Mutational analysis of a minibinder against an Actinomyces GAD-like domain-containing protein

The target was a GAD-like domain-containing protein from Actinomyces, or possibly one domain of it. Its site comprised a short β-strand bearing a tryptophan, the end of a helix and a proline-containing loop.

Target sequence: MRMSKEEWHQGWLHATPEWVDANMDDLVEEGYAPMGVGHPVTQEHVGYFGGVLPASVLHLWRRFGFEGFGQGRWWFTDPFRWAPVVDAWLEGTPVPFPSQRWWCLARNATGDMELWGEVSGPALTVDPVMGWVRPHAGRAARMSDPVMRERLGATTLASPRRRTWTTTTRVCWWPTGPSSTWGCWGLTRSTG

Starting 64-residue binder: SEDVLIRVFRNKKGEKLFNLVYYSPESDLVRLVVKDSKGKELERITVKKKDAQENIEKSVKKWQ

A model of the two together, with the target as the first chain:
Amino acid sequence: MRMSKEEWHQGWLHATPEWVDANMDDLVEEGYAPMGVGHPVTQEHVGYFGGVLPASVLHLWRRFGFEGFGQGRWWFTDPFRWAPVVDAWLEGTPVPFPSQRWWCLARNATGDMELWGEVSGPALTVDPVMGWVRPHAGRAARMSDPVMRERLGATTLASPRRRTWTTTTRVCWWPTGPSSTWGCWGLTRSTG
Amino acid sequence: SEDVLIRVFRNKKGEKLFNLVYYSPESDLVRLVVKDSKGKELERITVKKKDAQENIEKSVKKWQ
């Protein structure tokens, strides 16, 4: 059932589960259909993340699991399975936030990652093709607002990082060192 | 206040190095800093925003 304009506004004001679901329903309607290949959230996830991540994130995890969407263009990422990848990016990296644990919650087809810090929230993104770690201090500042924290949990998962690059873009340079050029043979960029 | 963008790369020995790009919307200048994985500052320059990409690429070539 589609939400009315007023129902949407009230759901947004309070970050209700219905509003959270509506964000994902909109994404699915835009062509990000779930692939049916995700694995379910476990008691270990709920036990650890229940006090760490917003309820909106856990709500979407229960609904979809760690699912792929839009033929692999967007993924809810299992933070436990991807912890070594996050650790490899962040070890020694001078991010402008207090020391804390960071978790990958979502990724796109080119490997761009949305990271959630246990203190700073969704304040880091990683562009593995170019080697950028991008801080978002404004998002971190909003973690003191419980409703905004819930909204950002929902939008971290429901608002994919979209690139103009085709699905043929490989991340073959990412795990082995810096990419200083577009030199991976066979890679193409979308020419806009 | 300044924002920062961090580029992670490696030298020939496989050691992590970092280009830190400090910028703000209210300045035409960007501060480019190179640090190693132990936090030692290897280089610091200030350039105009229009020259930042070229200087980041030069820095990666110099230190990789």
């Amino acid at each position: 059932m589609r939400m009315s304009k007023e129902e949407w506004h009230q759901g947004w004001l309070h970050a209700t589960p219905e509003w959270v679901d509506a964000n994902m329903d909109d994404l699915v309607e835009e062509g990000y259909a779930p692939m049916g290949v995700g694995h379910p959230v476990t008691q270990e996830h709920v036990g650890y993340f229940g006090g760490v991540l917003p309820a909106s994130v856990l709500h979407l995890w229960r609904r979809f699991g760690f699912e792929g969407f839009g033929q692999g263009r967007w993924w809810f990422t299992d933070p436990f399975r991807w912890a070594p990848v996050v650790d490899a990016w962040l070890e020694g990296t001078p991010v402008p936030f207090p020391s804390q644990r960071w978790w990958c919650l979502a990724r796109n087809a080119t490997g761009d990652m949305e990271l959630w810090g246990e203190v700073s929230g969704p304040a880091l993104t990683v562009d593995p093709v170019m080697g950028w770690v991008r801080p978002h201090a404004g998002r971190a500042a909003r973690m003191s607002d419980p409703v905004m924290r819930e909204r950002l949990g929902a939008t971290t998962l429901a608002s994919p990082r979209r690139r103009t690059w085709t699905t043929t873009t490989r991340v073959c340079w990412w795990p082995t060192g810096p990419s200083s050029t577009w030199g991976c043979w066979g890679l193409t960029r979308s020419t806009g | 206040s300044e924002d920062v963008l961090i580029r992670v790369f490696r030298n020939k020995k496989g050691e992590k190095l970092f280009n830190l790009v400090y910028y703000s919307p209210e300045s035409d200048l960007v501060r480019l800093v190179v640090k190693d994985s132990k936090g030692k500052e290897l280089e610091r320059i200030t350039v105009k925003k229009k020259d930042a990409q070229e200087n980041i690429e030069k820095s990666v070539k110099k230190w990789q």

All structures and binding outcomes described here were predicted by computation, and none was measured experimentally.

In the starting model, binder Ile6 and Val8 on strand 1 formed backbone hydrogen bonds with target Val133 and Gly131. Binder Leu5, Arg7, Val21 and Ile56 surrounded target Trp132, while binder Ile6, Phe18 and Leu20 covered the loop at target Pro94. Each trial was built on and compared with the template, the best design up to that point.

Trial 1. Mutating binder Ile6 to Val and Arg10 to Lys gave a far poorer predicted binder, and the template was kept. Ile6 had rested against target Thr93, Pro94 and Val95, whereas Arg10 had no consistent contact. The variant could not be placed reliably on the target. Valine, one carbon smaller, may have fitted the loop less well, but neither mutation was tested alone.

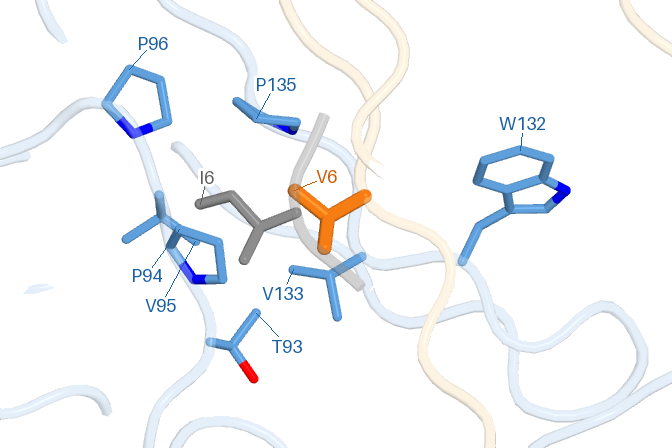
Binder Ile6 to Val near target Thr93 to Pro96 and Val133, with the old side chain gray, the new one orange and target residues blue. These views use one predicted model apiece and draw its polar contacts as dashes; the discussion ignores those that don't recur across predictions.

Trial 2. Binder Arg10 to Ile with Val21 to Tyr left the prediction about level and was not adopted. Position 10 remained out of contact, while position 21 on strand 2 exchanged target Trp132 for Trp173. Binder Ile6 lost target Pro94, and binder Arg7 and Lys16 lost hydrogen bonds to target Met130 and Trp89, respectively. The new aromatic contact may have offset these losses.

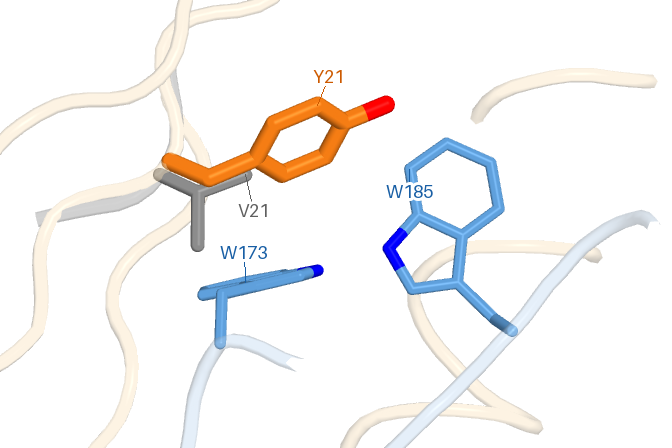
Binder Val21 to Tyr, with target Trp173 and Trp185.

Trial 3. With binder Arg7 to Tyr and Lys16 to Glu, the design came out far behind in the prediction and was dropped. Arg7 had lain against target Trp132 and hydrogen-bonded to the Met130 backbone. Lys16, on strand 2, had bonded to the backbone of target Ala88, Trp89 and Glu91. No dependable binding arrangement emerged for the variant. Carbonyls at a helix end suit lysine better than negatively charged glutamate, although either mutation could have been responsible.

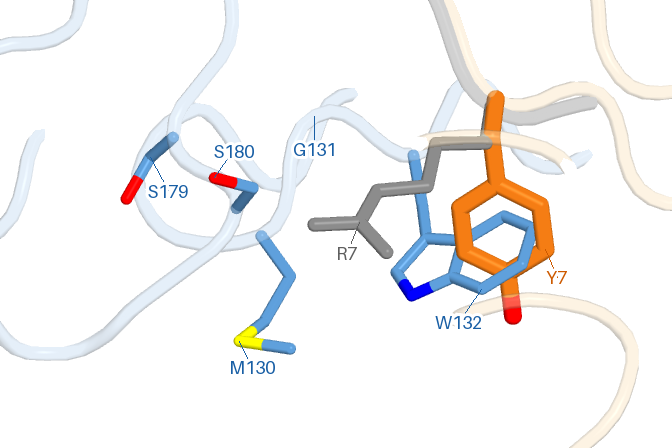
Binder Arg7 to Tyr, superimposed on the template's pose, with target Met130, Gly131 and Trp132.

Trial 4. Binder Pro25 to Lys and Glu26 to Lys improved the modelled interface, and the variant became the template. Neither loop position engaged the target before or after, but nearby binder Tyr23 gained contact with target Trp174. Altered loop flexibility or charge may have helped indirectly.

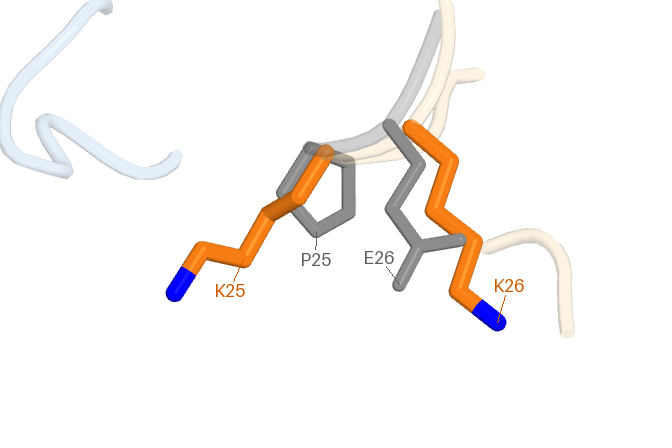
Binder Pro25 to Lys and Glu26 to Lys, with no target residue close enough to draw.

Trial 5. Changing binder Thr46 to Ile made no appreciable difference to the ranking, so the template stood. Consistent with this, neither side chain at this strand 4 position maintained contact with the target.

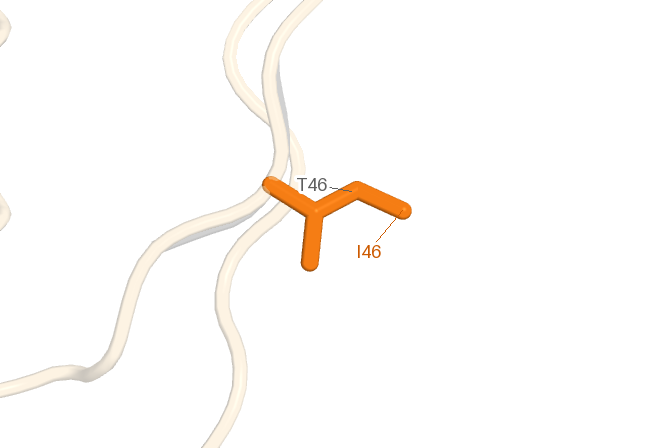
Binder Thr46 to Ile, with no target residue nearby.

Trial 6. After binder Val34 to Met, the modelled interaction became much weaker, and the variant was set aside. This strand 3 position lay outside the interface in both models, yet the binder shifted. Its Val4 lost target Pro96, and its Phe18 lost target Gly92 and Thr93. Binder Lys16 gained contacts with target Trp89 and Thr93, and binder Asn19 bonded to the Gly92 backbone. The longer side chain may have disturbed the binder's own packing in this template.

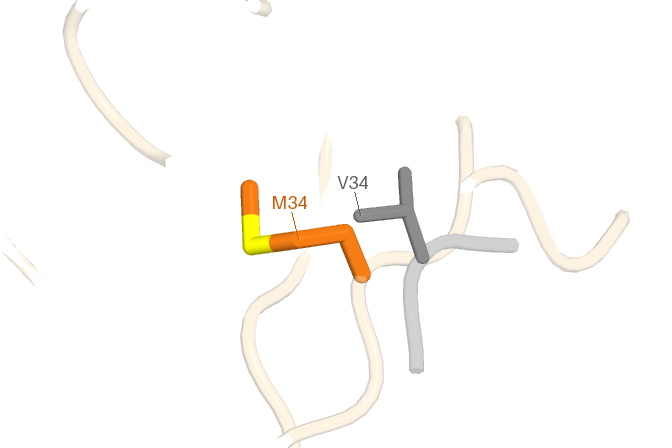
Binder Val34 to Met, with no target residue in range.

Trial 7. Binder Val34 to Met combined with Ser59 to Ile, in the helix, ranked far worse and was discarded. Neither original residue had held a target contact, and the variant's placement was uncertain, so the contacts offered no explanation.

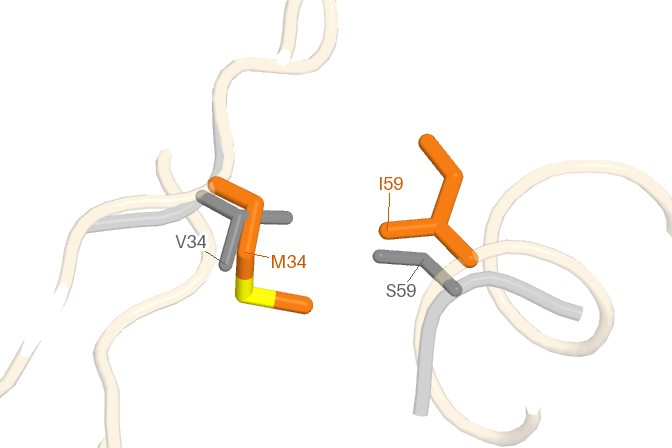
Binder Val34 to Met and Ser59 to Ile, superimposed on the template's pose, with no target residue nearby.

Trial 8. Binder Val33 to Ile combined with Val34 to Met gave a better predicted binder, and both mutations were carried forward. These strand 3 positions stayed outside the interface. The variant differed from that of trial 6 only by Ile33, which suggested that the effect of Met34 depended on the surrounding packing within the binder. Ile33 was not tested alone.

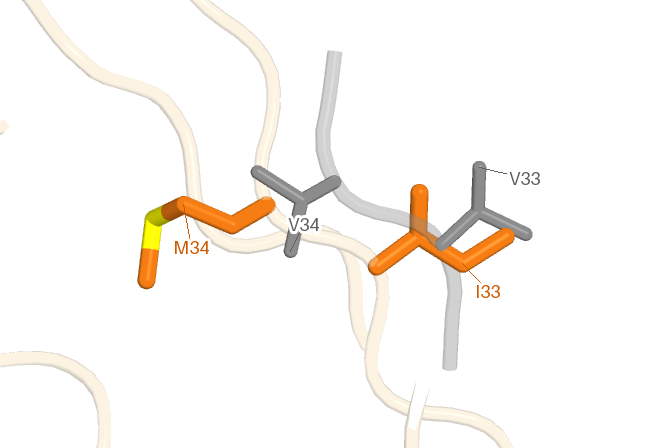
Binder Val33 to Ile and Val34 to Met, with no target residue in range.

Trial 9. Binder Asn19 to Leu, on strand 2, came out ahead in the prediction and entered the template. Asparagine had only grazed target Trp132, leucine made no persistent contact, and binder Ala52 lost target Trp174. These contacts did not account for the gain; leucine may have suited the binder's sheet better.

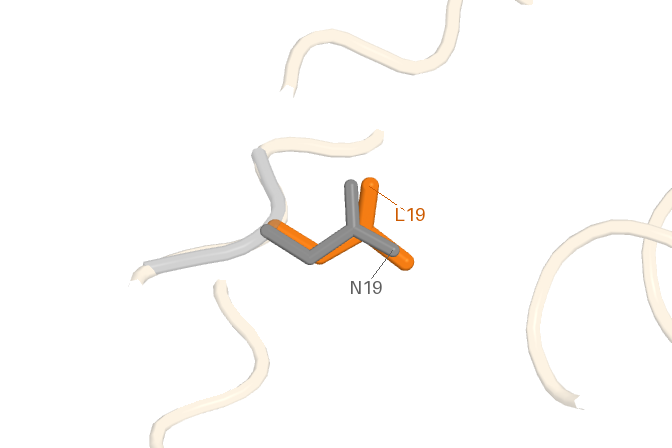
Binder Asn19 to Leu, with no target residue close enough to draw.

Trial 10. With binder Val8 to Leu and Gln53 to Asn, the modelled interface deteriorated, and the template was retained. Leu8 preserved the contact with target Trp89 and the backbone bond to Gly131. Helix position 53, previously unengaged, hydrogen-bonded to target Trp173 and the Val171 backbone, while the binder shifted and its Ala52 met Trp173. The added contacts apparently did not compensate for the shift or the bulkier leucine.

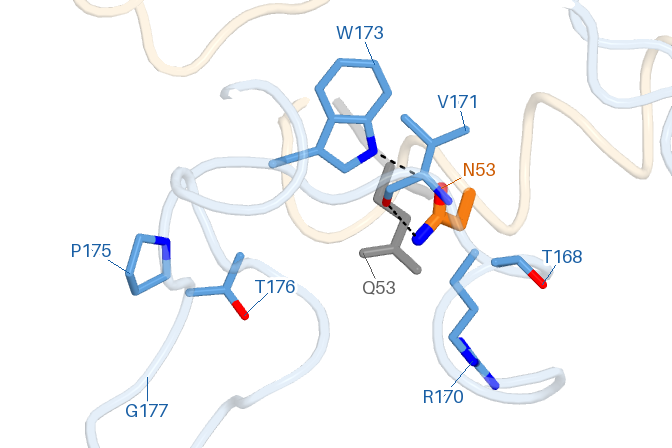
Binder Gln53 to Asn, with target Val171, Trp173 and neighbouring residues.

Trial 11. Binder Lys25 to Tyr and Glu57 to Met produced a poorer predicted binder that was not kept. Loop position 25, formerly free of the target, now lay against its Gly177 and Pro178. Helix position 57 traded a marginal contact with target Met130 for packing against Trp185. Removing two charged residues may have cost more than these peripheral contacts returned.

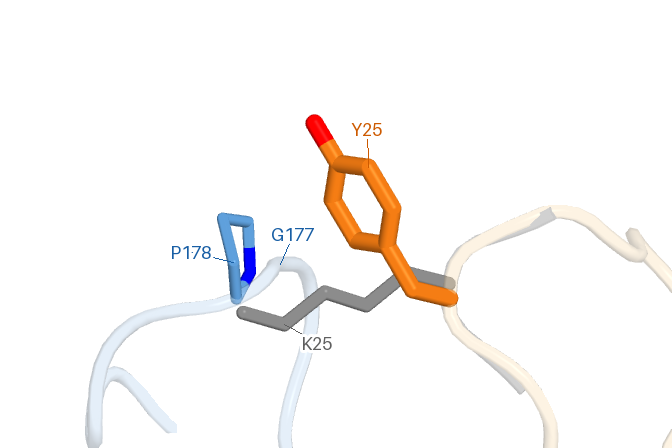
Binder Lys25 to Tyr, with target Gly177 and Pro178.

Trial 12. Mutating binder Phe18 to Asn and Tyr23 to Leu, both on strand 2, weakened the modelled interaction, leaving the template unchanged. Phe18 had covered target Gly92, Thr93 and Pro94, whereas asparagine packed only against Pro94 and bonded to the Gly92 backbone. Leu23 still reached target Trp174. Loss of either aromatic ring could have contributed.

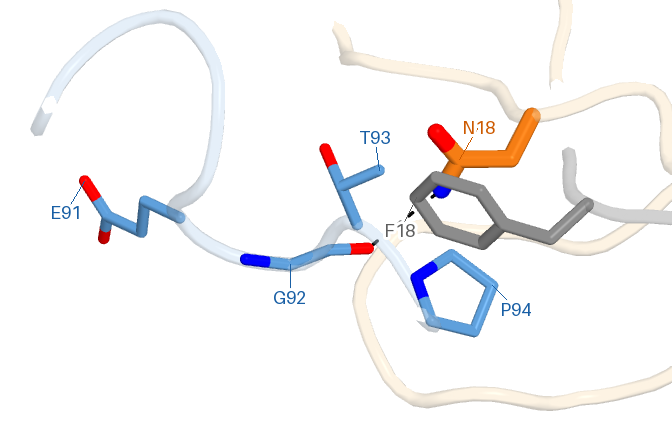
Binder Phe18 to Asn, with target Glu91 to Pro94.

Trial 13. Binder Arg7 to Phe with Gln53 to Trp ranked worse and was not adopted. Phe7 retained target Trp132 and reached Trp185, but lacked arginine's hydrogen bond to Met130 and its packing against Met130 and Gly131. Trp53 newly touched target Met130. The binder moved, and its Val21 and Ile56 left target Trp132, suggesting that one or both rings disrupted the cluster there.

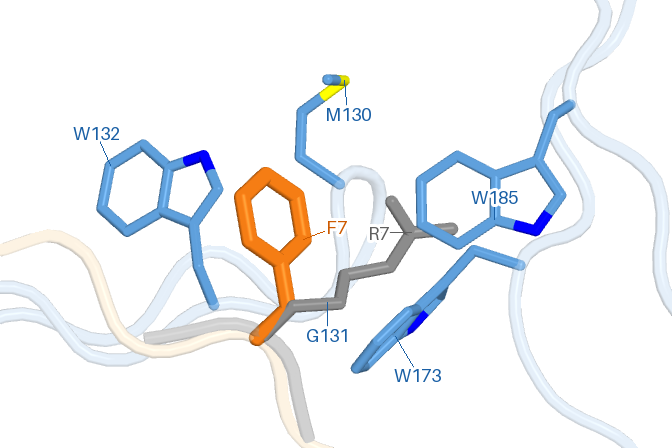
Binder Arg7 to Phe, with target Met130, Trp132 and Trp185.

Trial 14. Binder Leu5 to Ile, on strand 1, ranked about equally with the template, which was kept. Both isomers lay against target Trp132 and Arg134, probably explaining the tolerance, although the binder shifted and its Tyr23 lost target Trp174.

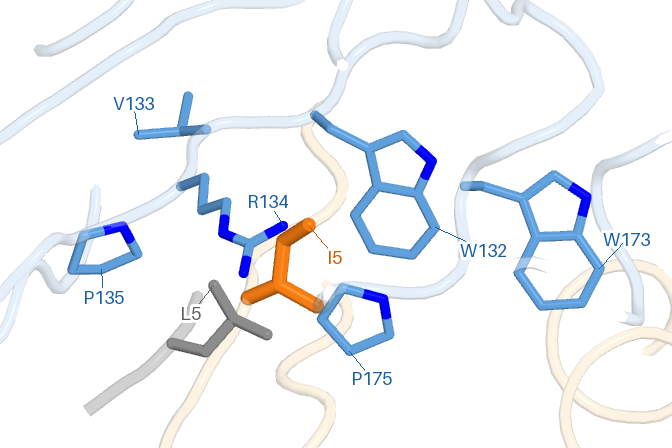
Binder Leu5 to Ile, with target Trp132 to Pro135.

Trial 15. Binder Tyr23 to Pro fell behind in the prediction and was rejected. Both residues contacted target Trp174, but proline offers less surface and lacks a backbone amide hydrogen, which may have unsettled strand 2.

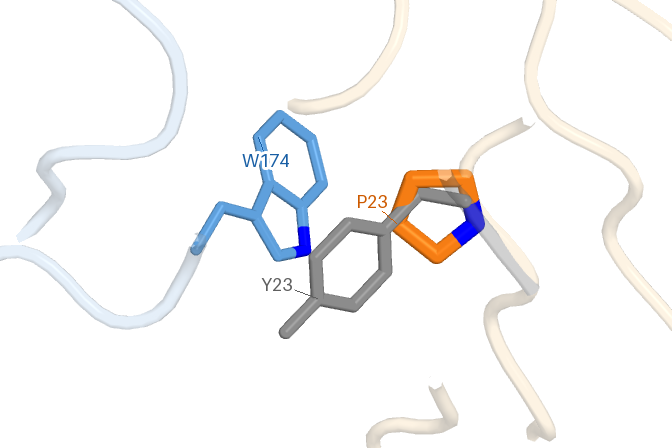
Binder Tyr23 to Pro, with target Trp174.

The best design was that of trial 9, carrying Asn19 to Leu, Pro25 to Lys, Glu26 to Lys, Val33 to Ile and Val34 to Met. It ranked far better than the start, and its interface was predicted with confidence.

Final sequence: SEDVLIRVFRNKKGEKLFLLVYYSKKSDLVRLIMKDSKGKELERITVKKKDAQENIEKSVKKWQ

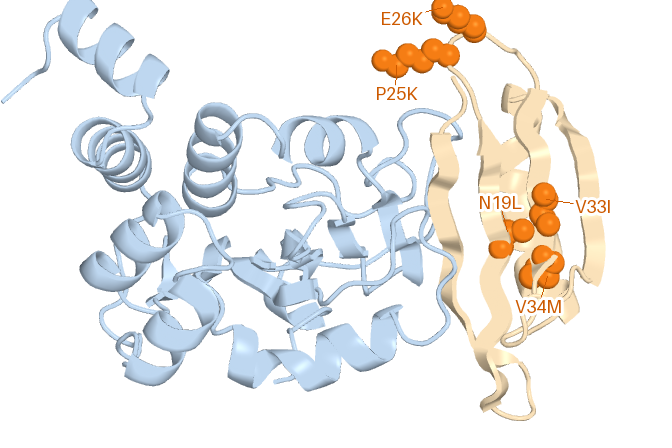
The final complex, with the target pale blue, the binder pale orange and side chains that differ from the start as orange spheres.

Against this target, the predictions favored a binder strand paired with target Gly131 and Val133, carrying aliphatic side chains: Val4, Leu or Ile at 5, Ile6 and Val8. They also favored positively charged hydrogen-bond donors at binder positions 7 and 16, facing the target backbone. The preferred hydrophobic cover came from binder Phe18 and Leu20 over target Pro94, binder Val21 and Ile56 against target Trp132, and binder Tyr23 beside target Trp174, although that last contact could be lost without evident cost.

Changes to avoid were proline at binder position 23 and Met34 without Ile33. Paired mutations also argued, less conclusively, against shrinking Ile6, enlarging Val8, replacing Arg7 or Lys16, and making Phe18 polar. Extra peripheral contacts did not reliably help. Every gain came from positions without sustained target contact, so the predictions favored preserving the central interface while refining the fold behind it.